Side-chain changes in a minibinder against an actinomycete deaminase-reductase domain protein

The target was a bacterial bifunctional deaminase-reductase C-terminal domain-containing protein from Actinomycetes.

Target sequence: MGRLRYGVIISLDGYARDASGSFAWARPDHDLHSFINEKERDVRTYIYGRGLWETMRYWQNPPRGEVNAPEHDEFATIWQGADKVIVSTTLEPPTEPRTQLWDTLDVDRLAALVGDASTDVSIGGPTLAADALRAGLVDEITAYVMPHVAGGGLPWLPDGFTSELTLREQRTFGSGAVALVYDVTRSAS

Starting minibinder sequence: MNWRVEILSQDGDYADVLLIAEDDPKHLITFEDVKELQEKYGKIYNVEPAGIGQMVAYIKLKRPLN

Backbone model:
Amino acid sequence: MGRLRYGVIISLDGYARDASGSFAWARPDHDLHSFINEKERDVRTYIYGRGLWETMRYWQNPPRGEVNAPEHDEFATIWQGADKVIVSTTLEPPTEPRTQLWDTLDVDRLAALVGDASTDVSIGGPTLAADALRAGLVDEITAYVMPHVAGGGLPWLPDGFTSELTLREQRTFGSGAVALVYDVTRSAS
Amino acid sequence: MNWRVEILSQDGDYADVLLIAEDDPKHLITFEDVKELQEKYGKIYNVEPAGIGQMVAYIKLKRPLN
Repeated sequence: MGRLRYGVIISLDGYARDASGSFAWARPDHDLHSFINEKERDVRTYIYGRGLWETMRYWQNPPRGEVNAPEHDEFATIWQGADKVIVSTTLEPPTEPRTQLWDTLDVDRLAALVGDASTDVSIGGPTLAADALRAGLVDEITAYVMPHVAGGGLPWLPDGFTSELTLREQRTFGSGAVALVYDVTRSAS
Repeated sequence: MNWRVEILSQDGDYADVLLIAEDDPKHLITFEDVKELQEKYGKIYNVEPAGIGQMVAYIKLKRPLN
């Protein structure tokens, strides 16, 4: 019985990418990267839209060992061991192993995927996550807040979305980054 | 691959740089790219994705970029 997670590195003012489309300012230092790996070790499925998939496919065959720290190489191993679901009508079928292509983020299909999983499922990217958030399917939200003010770009949460959250974990890092892990609180109905 | 290197921040010889693949915006950086970049620009300590065809790196520059 896995949970659906939405975790994202954001600016202090709540953007996942700045107005130029960049997230270069979101590069985690050693401690933050190690913390992210601790959280991600239990993830065996990643769900992406096309844009984020084009970035994350870096992890399939990154340069390892000589130039990068052990936590970089660890995330590559975690990512490579997971299944990937890409939601797109425009992407040619990927050649990478462990990939599936979905035309849409169908709510019933997503719920079944999560319900059948023995480990957690991560949905990536604010646009795709907005659909899952509005459907009430997201169980955990994590913000990795960088000490950066982007001034615009892609907001990490959808306009008009409201929810009650329960803080489960928080941590500060030497860089000035802050991790905030929330359980999504569901109303009795 | 032709790489454009832009300084994001610098302290002495050490810089955070944006690496942009000019010939193919969907190019995924390889070990060979890293070796060539180090020979040209200086010791690279870290490379992470920053966008499609864009990497961020921490580097000790062996000479100014301009």

All structures and binding effects described here were inferred by computation, and none was observed in an experiment.

The first variant was K26→N, in a binder loop. The lysine formed a salt bridge with target E54 but also sat near the like charge of target R50. Introduced into the starting design, which served as the baseline, the change was a predicted setback for binding. The variant could not be placed reliably on the target, suggesting that the salt bridge was worth more than any relief from repulsion.

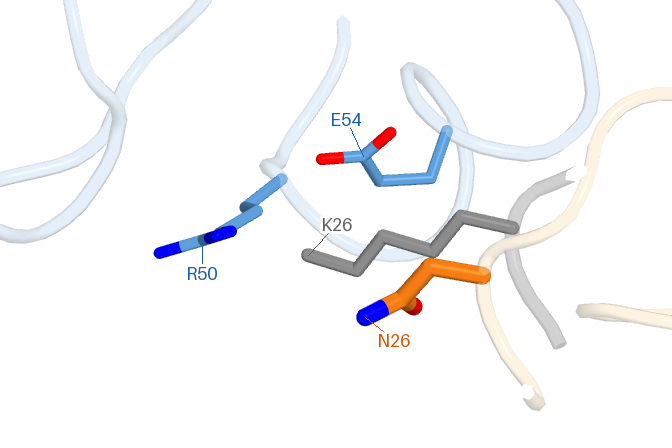
Binder K26→N, with the old side chain in gray, the new one in orange, and target R50 and E54 in blue. Each close-up shows one of several predicted models, with close polar atoms joined by dashes; only those that persist from model to model count as bonds in the text.

I44→F changed a residue on the binder's third strand that only grazed target V67. With this change, the target was expected to find the binder a far looser partner. No dependable binding mode emerged, and the isoleucine's marginal contact did not explain so large an effect.

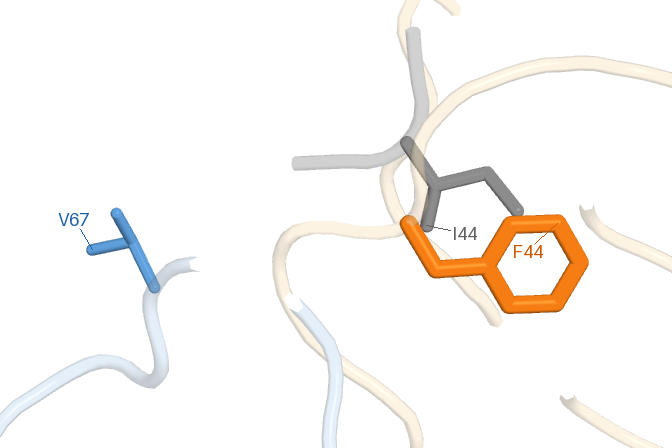
Binder I44→F beside target V67.

I52→P replaced a binder loop residue that rested against target E54. Predicted binding resembled that of the baseline, and the change was not kept. The proline only brushed target T55, so the isoleucine's packing probably contributed little.

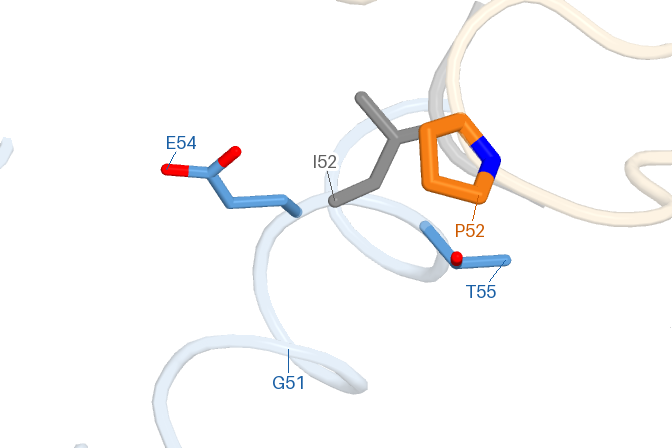
Binder I52→P with target G51, E54 and T55.

V47→S altered the binder's third strand, where the valine's backbone hydrogen-bonded to target N68. The computed verdict was an impaired binder, with no well-defined position on the target. Serine has the same backbone groups but favors strands less than valine does, so it may have held this segment less firmly in shape.

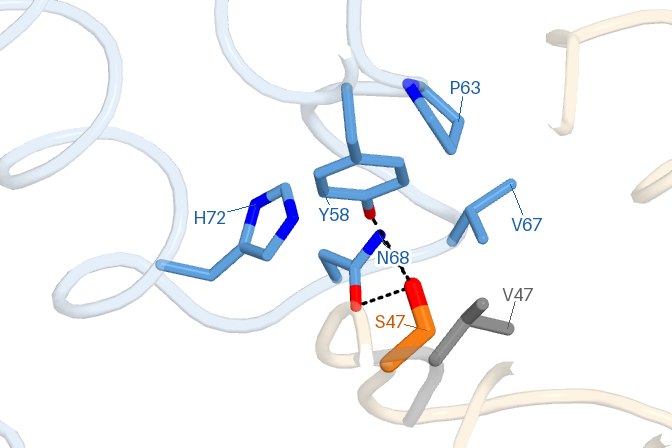
Binder V47→S with target Y58, P63, V67, N68 and H72.

M55→F was on the binder's fourth strand, where methionine lay against target Y58. In the model, this change was an improvement for binding, and it entered the baseline. Phenylalanine met the same tyrosine, and its flat, rigid ring probably suited that aromatic surface better than a flexible chain did.

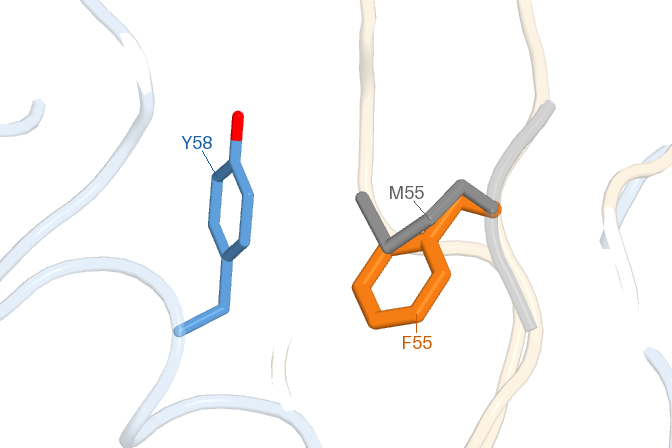
Binder M55→F beside target Y58.

K26→N was then tried on the baseline carrying F55. Here the binder's lysine both packed against target E54 and formed a salt bridge with it, still close to target R50. The target was predicted to find this variant a looser partner. Asparagine made no lasting contact, presumably because it was too short and had no charge to pair with the glutamate.

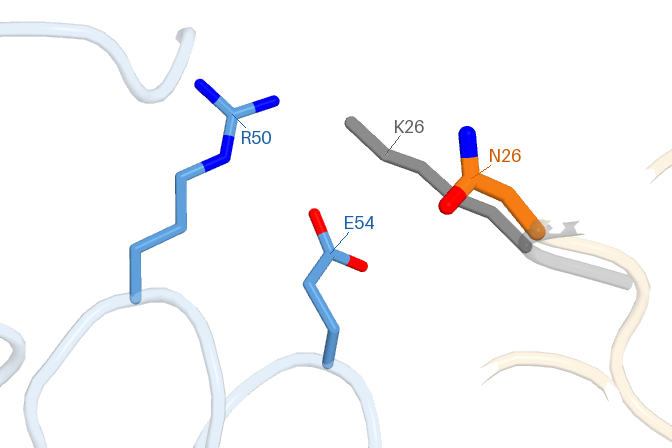
Binder K26→N with target R50 and E54.

I52→E put an acid in the binder loop where isoleucine leaned on target E54. Modelled binding trailed that of the baseline. The glutamate still touched E54, but backbone hydrogen bonds from binder N46 to target V67 and from binder V47 to target N68 disappeared. Repulsion between the neighboring acids may have shifted the binder enough to loosen its third strand.

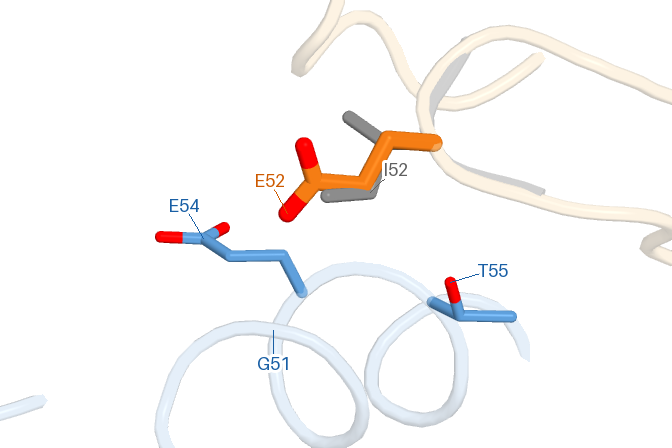
Binder I52→E with target G51, E54 and T55.

P49→H + A50→T changed adjacent residues on the binder's third strand. The proline sat against target Y58 and W59, while the alanine touched target A24 and shared a backbone-to-backbone hydrogen bond with target F23. The predicted verdict was a severely impaired binder, and no credible complex was found. Larger side chains may not have fitted this close approach, though neither change could be blamed alone.

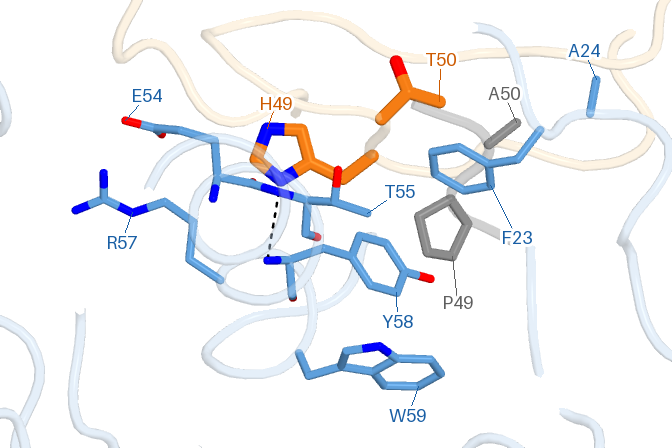
Binder P49→H + A50→T with target F23, A24, E54, T55, R57, Y58 and W59.

K26→W placed a large aromatic where the binder's lysine paired with target E54, near target R50. The change was a computed setback for binding. Tryptophan lay against E54 without a salt bridge, and packing was lost between binder E48 and target R27 and between binder I52 and target E54. Together with the asparagine results, this suggested that the site needed a positive charge and that contact alone was insufficient.

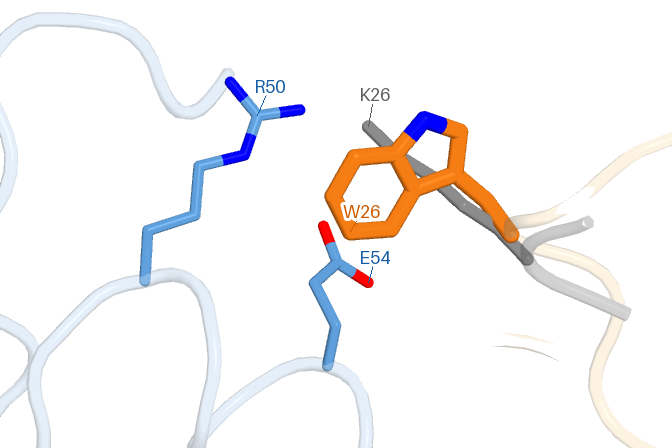
Binder K26→W with target R50 and E54.

I52→M exchanged the binder's branched side chain beside target E54 for an unbranched one. The target was expected to find this an essentially unchanged partner, and the baseline kept its isoleucine. Methionine made the same contact, consistent with a position that was tolerant of different uncharged shapes.

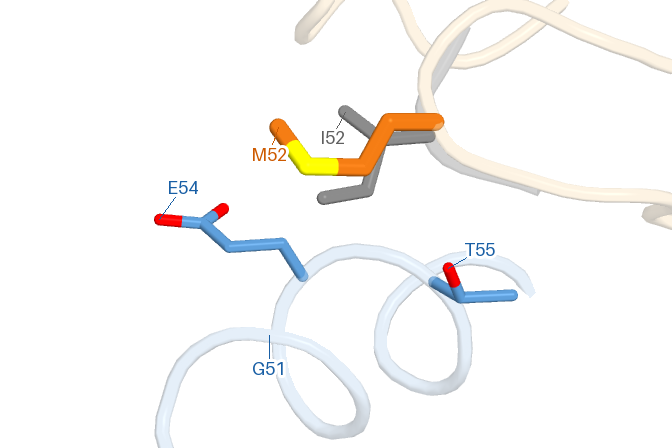
Binder I52→M with target G51, E54 and T55.

V47→K + P49→S returned to the binder's third strand. In this baseline, the valine's backbone hydrogen-bonded to target Y58, N68 and H72, and the proline rested on target Y58 and W59. Predicted binding fell far behind that of the baseline, and the variant had no trustworthy placement. Putting charged and polar groups against these aromatic residues was a plausible cause, but the two effects were not separated.

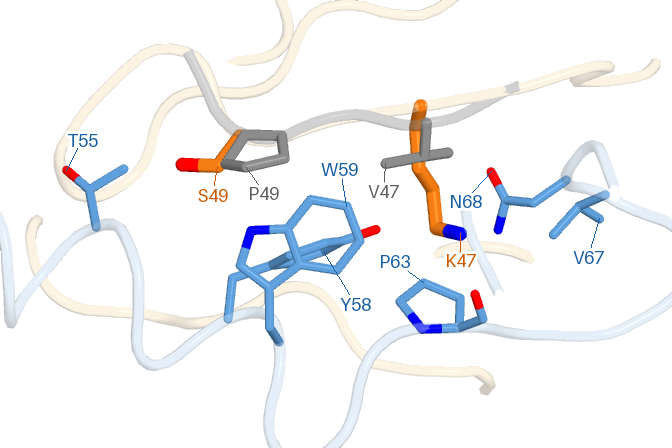
Binder V47→K + P49→S, overlaid on the baseline's pose, with target T55, Y58, W59, P63, V67 and N68.

F55→R replaced the binder ring that lay against target Y58. The computed verdict was a greatly impaired binder. Arginine still reached the tyrosine, but binder L28 lost its own contact with it. A charged, flexible group probably disrupted a hydrophobic cluster that methionine could support and phenylalanine supported better.

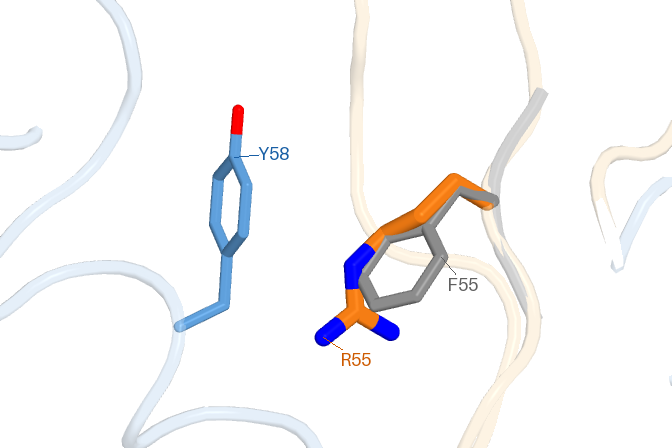
Binder F55→R beside target Y58.

F31→K + I44→F combined changes in the binder's first helix and third strand. F31 only skimmed target P63 and R64, as I44 did target V67. Introduced together, they were a predicted improvement for binding, and both joined F55 in the baseline.

Binder K31 packed against target P63 and E66, while F44 still only grazed target V67. Target E66 also gained packing from binder V34 and K35 and a hydrogen bond from binder Q38. In exchange, binder K26 and I29 stopped packing against target E54 and P63, respectively, and binder N46 lost its backbone bond to target V67. The lysine may have drawn the helix toward the acidic E66, but it was never tested alone. The contacts did not explain why F44, so damaging in the starting design, was acceptable here.

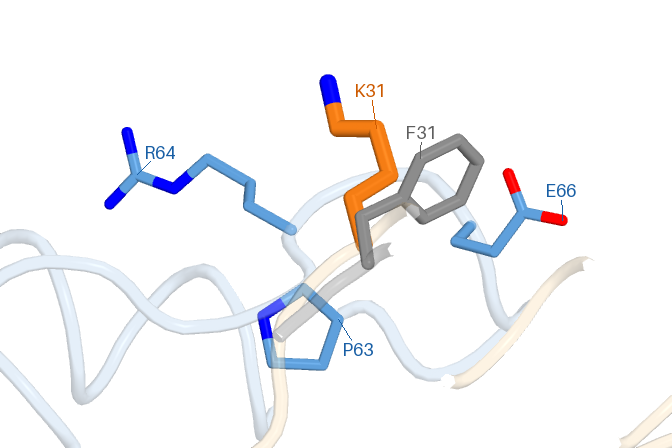
Binder F31→K with target P63, R64 and E66.

E48→Y changed a third-strand binder residue that touched target R27 and W59 and hydrogen-bonded to target H33. The target was predicted to find this variant a tighter partner, and it became the baseline. Tyrosine kept a hydrogen bond to H33 and nestled against target R27, P28, H33, W59 and H72. Its ring probably filled this site more fully while still offering a polar tip.

Elsewhere, binder K26 and I29 regained their packing against target E54 and P63, and binder F44 settled onto target V67. The contacts of binder V34, K35 and Q38 with target E66 were lost, so they appeared dispensable in this setting.

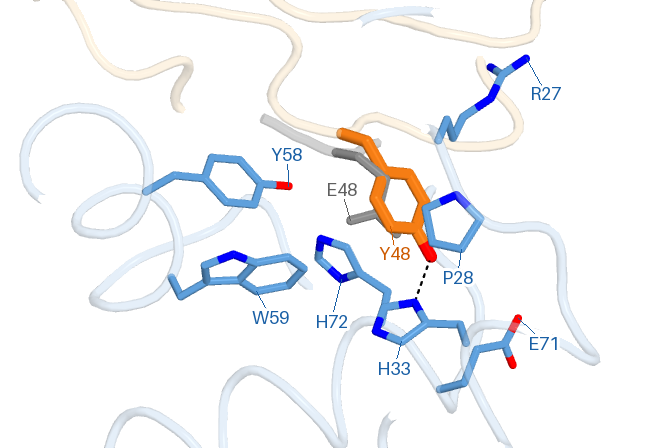
Binder E48→Y with target R27, P28, H33, Y58, W59, E71 and H72.

I29→W enlarged a binder loop residue that contacted target Y58 and P63. Computed binding trailed that of the baseline by a wide margin. Tryptophan touched the same residues, binder V47 gained packing against target V67, and binder N46 now hydrogen-bonded to target R27 through its backbone instead. These contacts did not account for the loss, although strain from the bulky ring was one possibility.

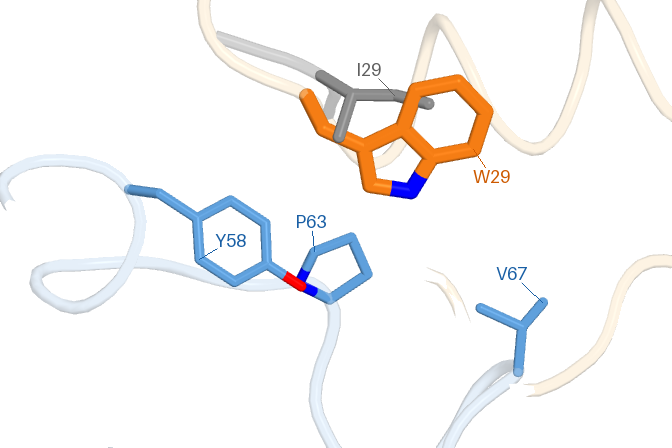
Binder I29→W with target Y58, P63 and V67.

F44→I + I52→P restored the binder's original strand residue where phenylalanine met target V67, and replaced the loop isoleucine that met target E54. The modelled verdict was an equivalent binder, so the baseline stayed as it was. I44 only brushed V67, and P52 made glancing contact with target R17 and G21. Binder N46 traded its hydrogen bond to target R27 for a backbone bond to target N68, binder V47 packed against target V67, and binder A50 gained a backbone-to-backbone bond with target A24. These adjustments may have offset the lost packing, and neither replaced side chain seemed essential.

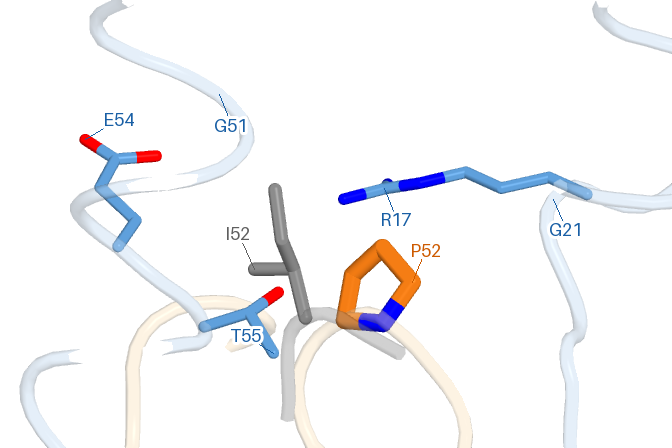
Binder I52→P with target R17, G21, G51, E54 and T55.

L18→W + P49→W put tryptophans on the binder's second and third strands. The leucine had only slight contact with target A24, whereas the proline sat against target F23, T55 and Y58. The pair was a major predicted setback for binding and left no convincing bound arrangement. Crowding or loss of the proline's shape at position 49 would fit the earlier results, though W18 could also have contributed.

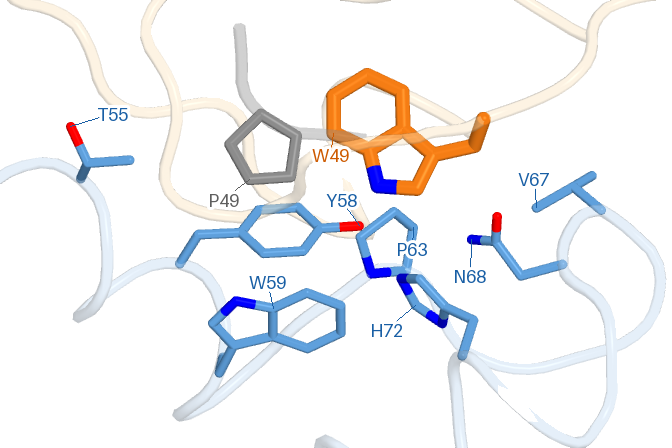
Binder P49→W, overlaid on the baseline's pose, with target T55, Y58, W59, P63, V67, N68 and H72.

The best design overall carried F31→K + I44→F + E48→Y + M55→F. It was predicted to bind far better than the starting design, and its interface was modelled with confidence.

Final minibinder sequence: MNWRVEILSQDGDYADVLLIAEDDPKHLITKEDVKELQEKYGKFYNVYPAGIGQFVAYIKLKRPLN

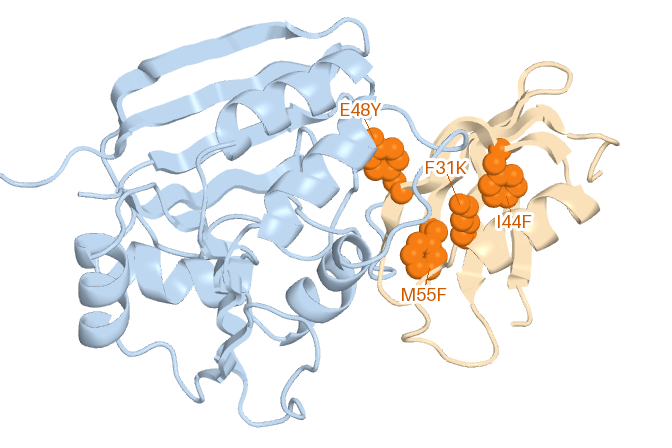
The whole final complex, with the target in pale blue, the binder in pale orange, and the side chains that differ from the start as orange spheres.

For this target, the predictions favored a hydrophobic cluster around target Y58, built from binder L28, I29, P49 and F55. Phenylalanine did best of the residues tried at binder position 55, while position 29 preferred isoleucine to the much larger tryptophan. They also favored tyrosine at binder position 48, combining broad packing with a hydrogen bond to target H33, and lysine at position 26 to pair with target E54. A further salt bridge, from binder D16 to target R27, was present but never probed.

The binder's third strand did best with V47, P49 and A50 retained, with the backbone of V47 bonded to target Y58 and N68 and that of A50 to target F23. Every variant that replaced P49 was predicted to be far weaker, although each also carried a second change. Binder K31, beside target P63, was favored as part of a pair with F44. Position 44 itself depended on context, and position 52 accepted isoleucine, methionine or proline. The predictions argued against removing the binder's positive charge at 26, adding much bulk at 29, or placing serine at 47, glutamate at 52 or arginine at 55.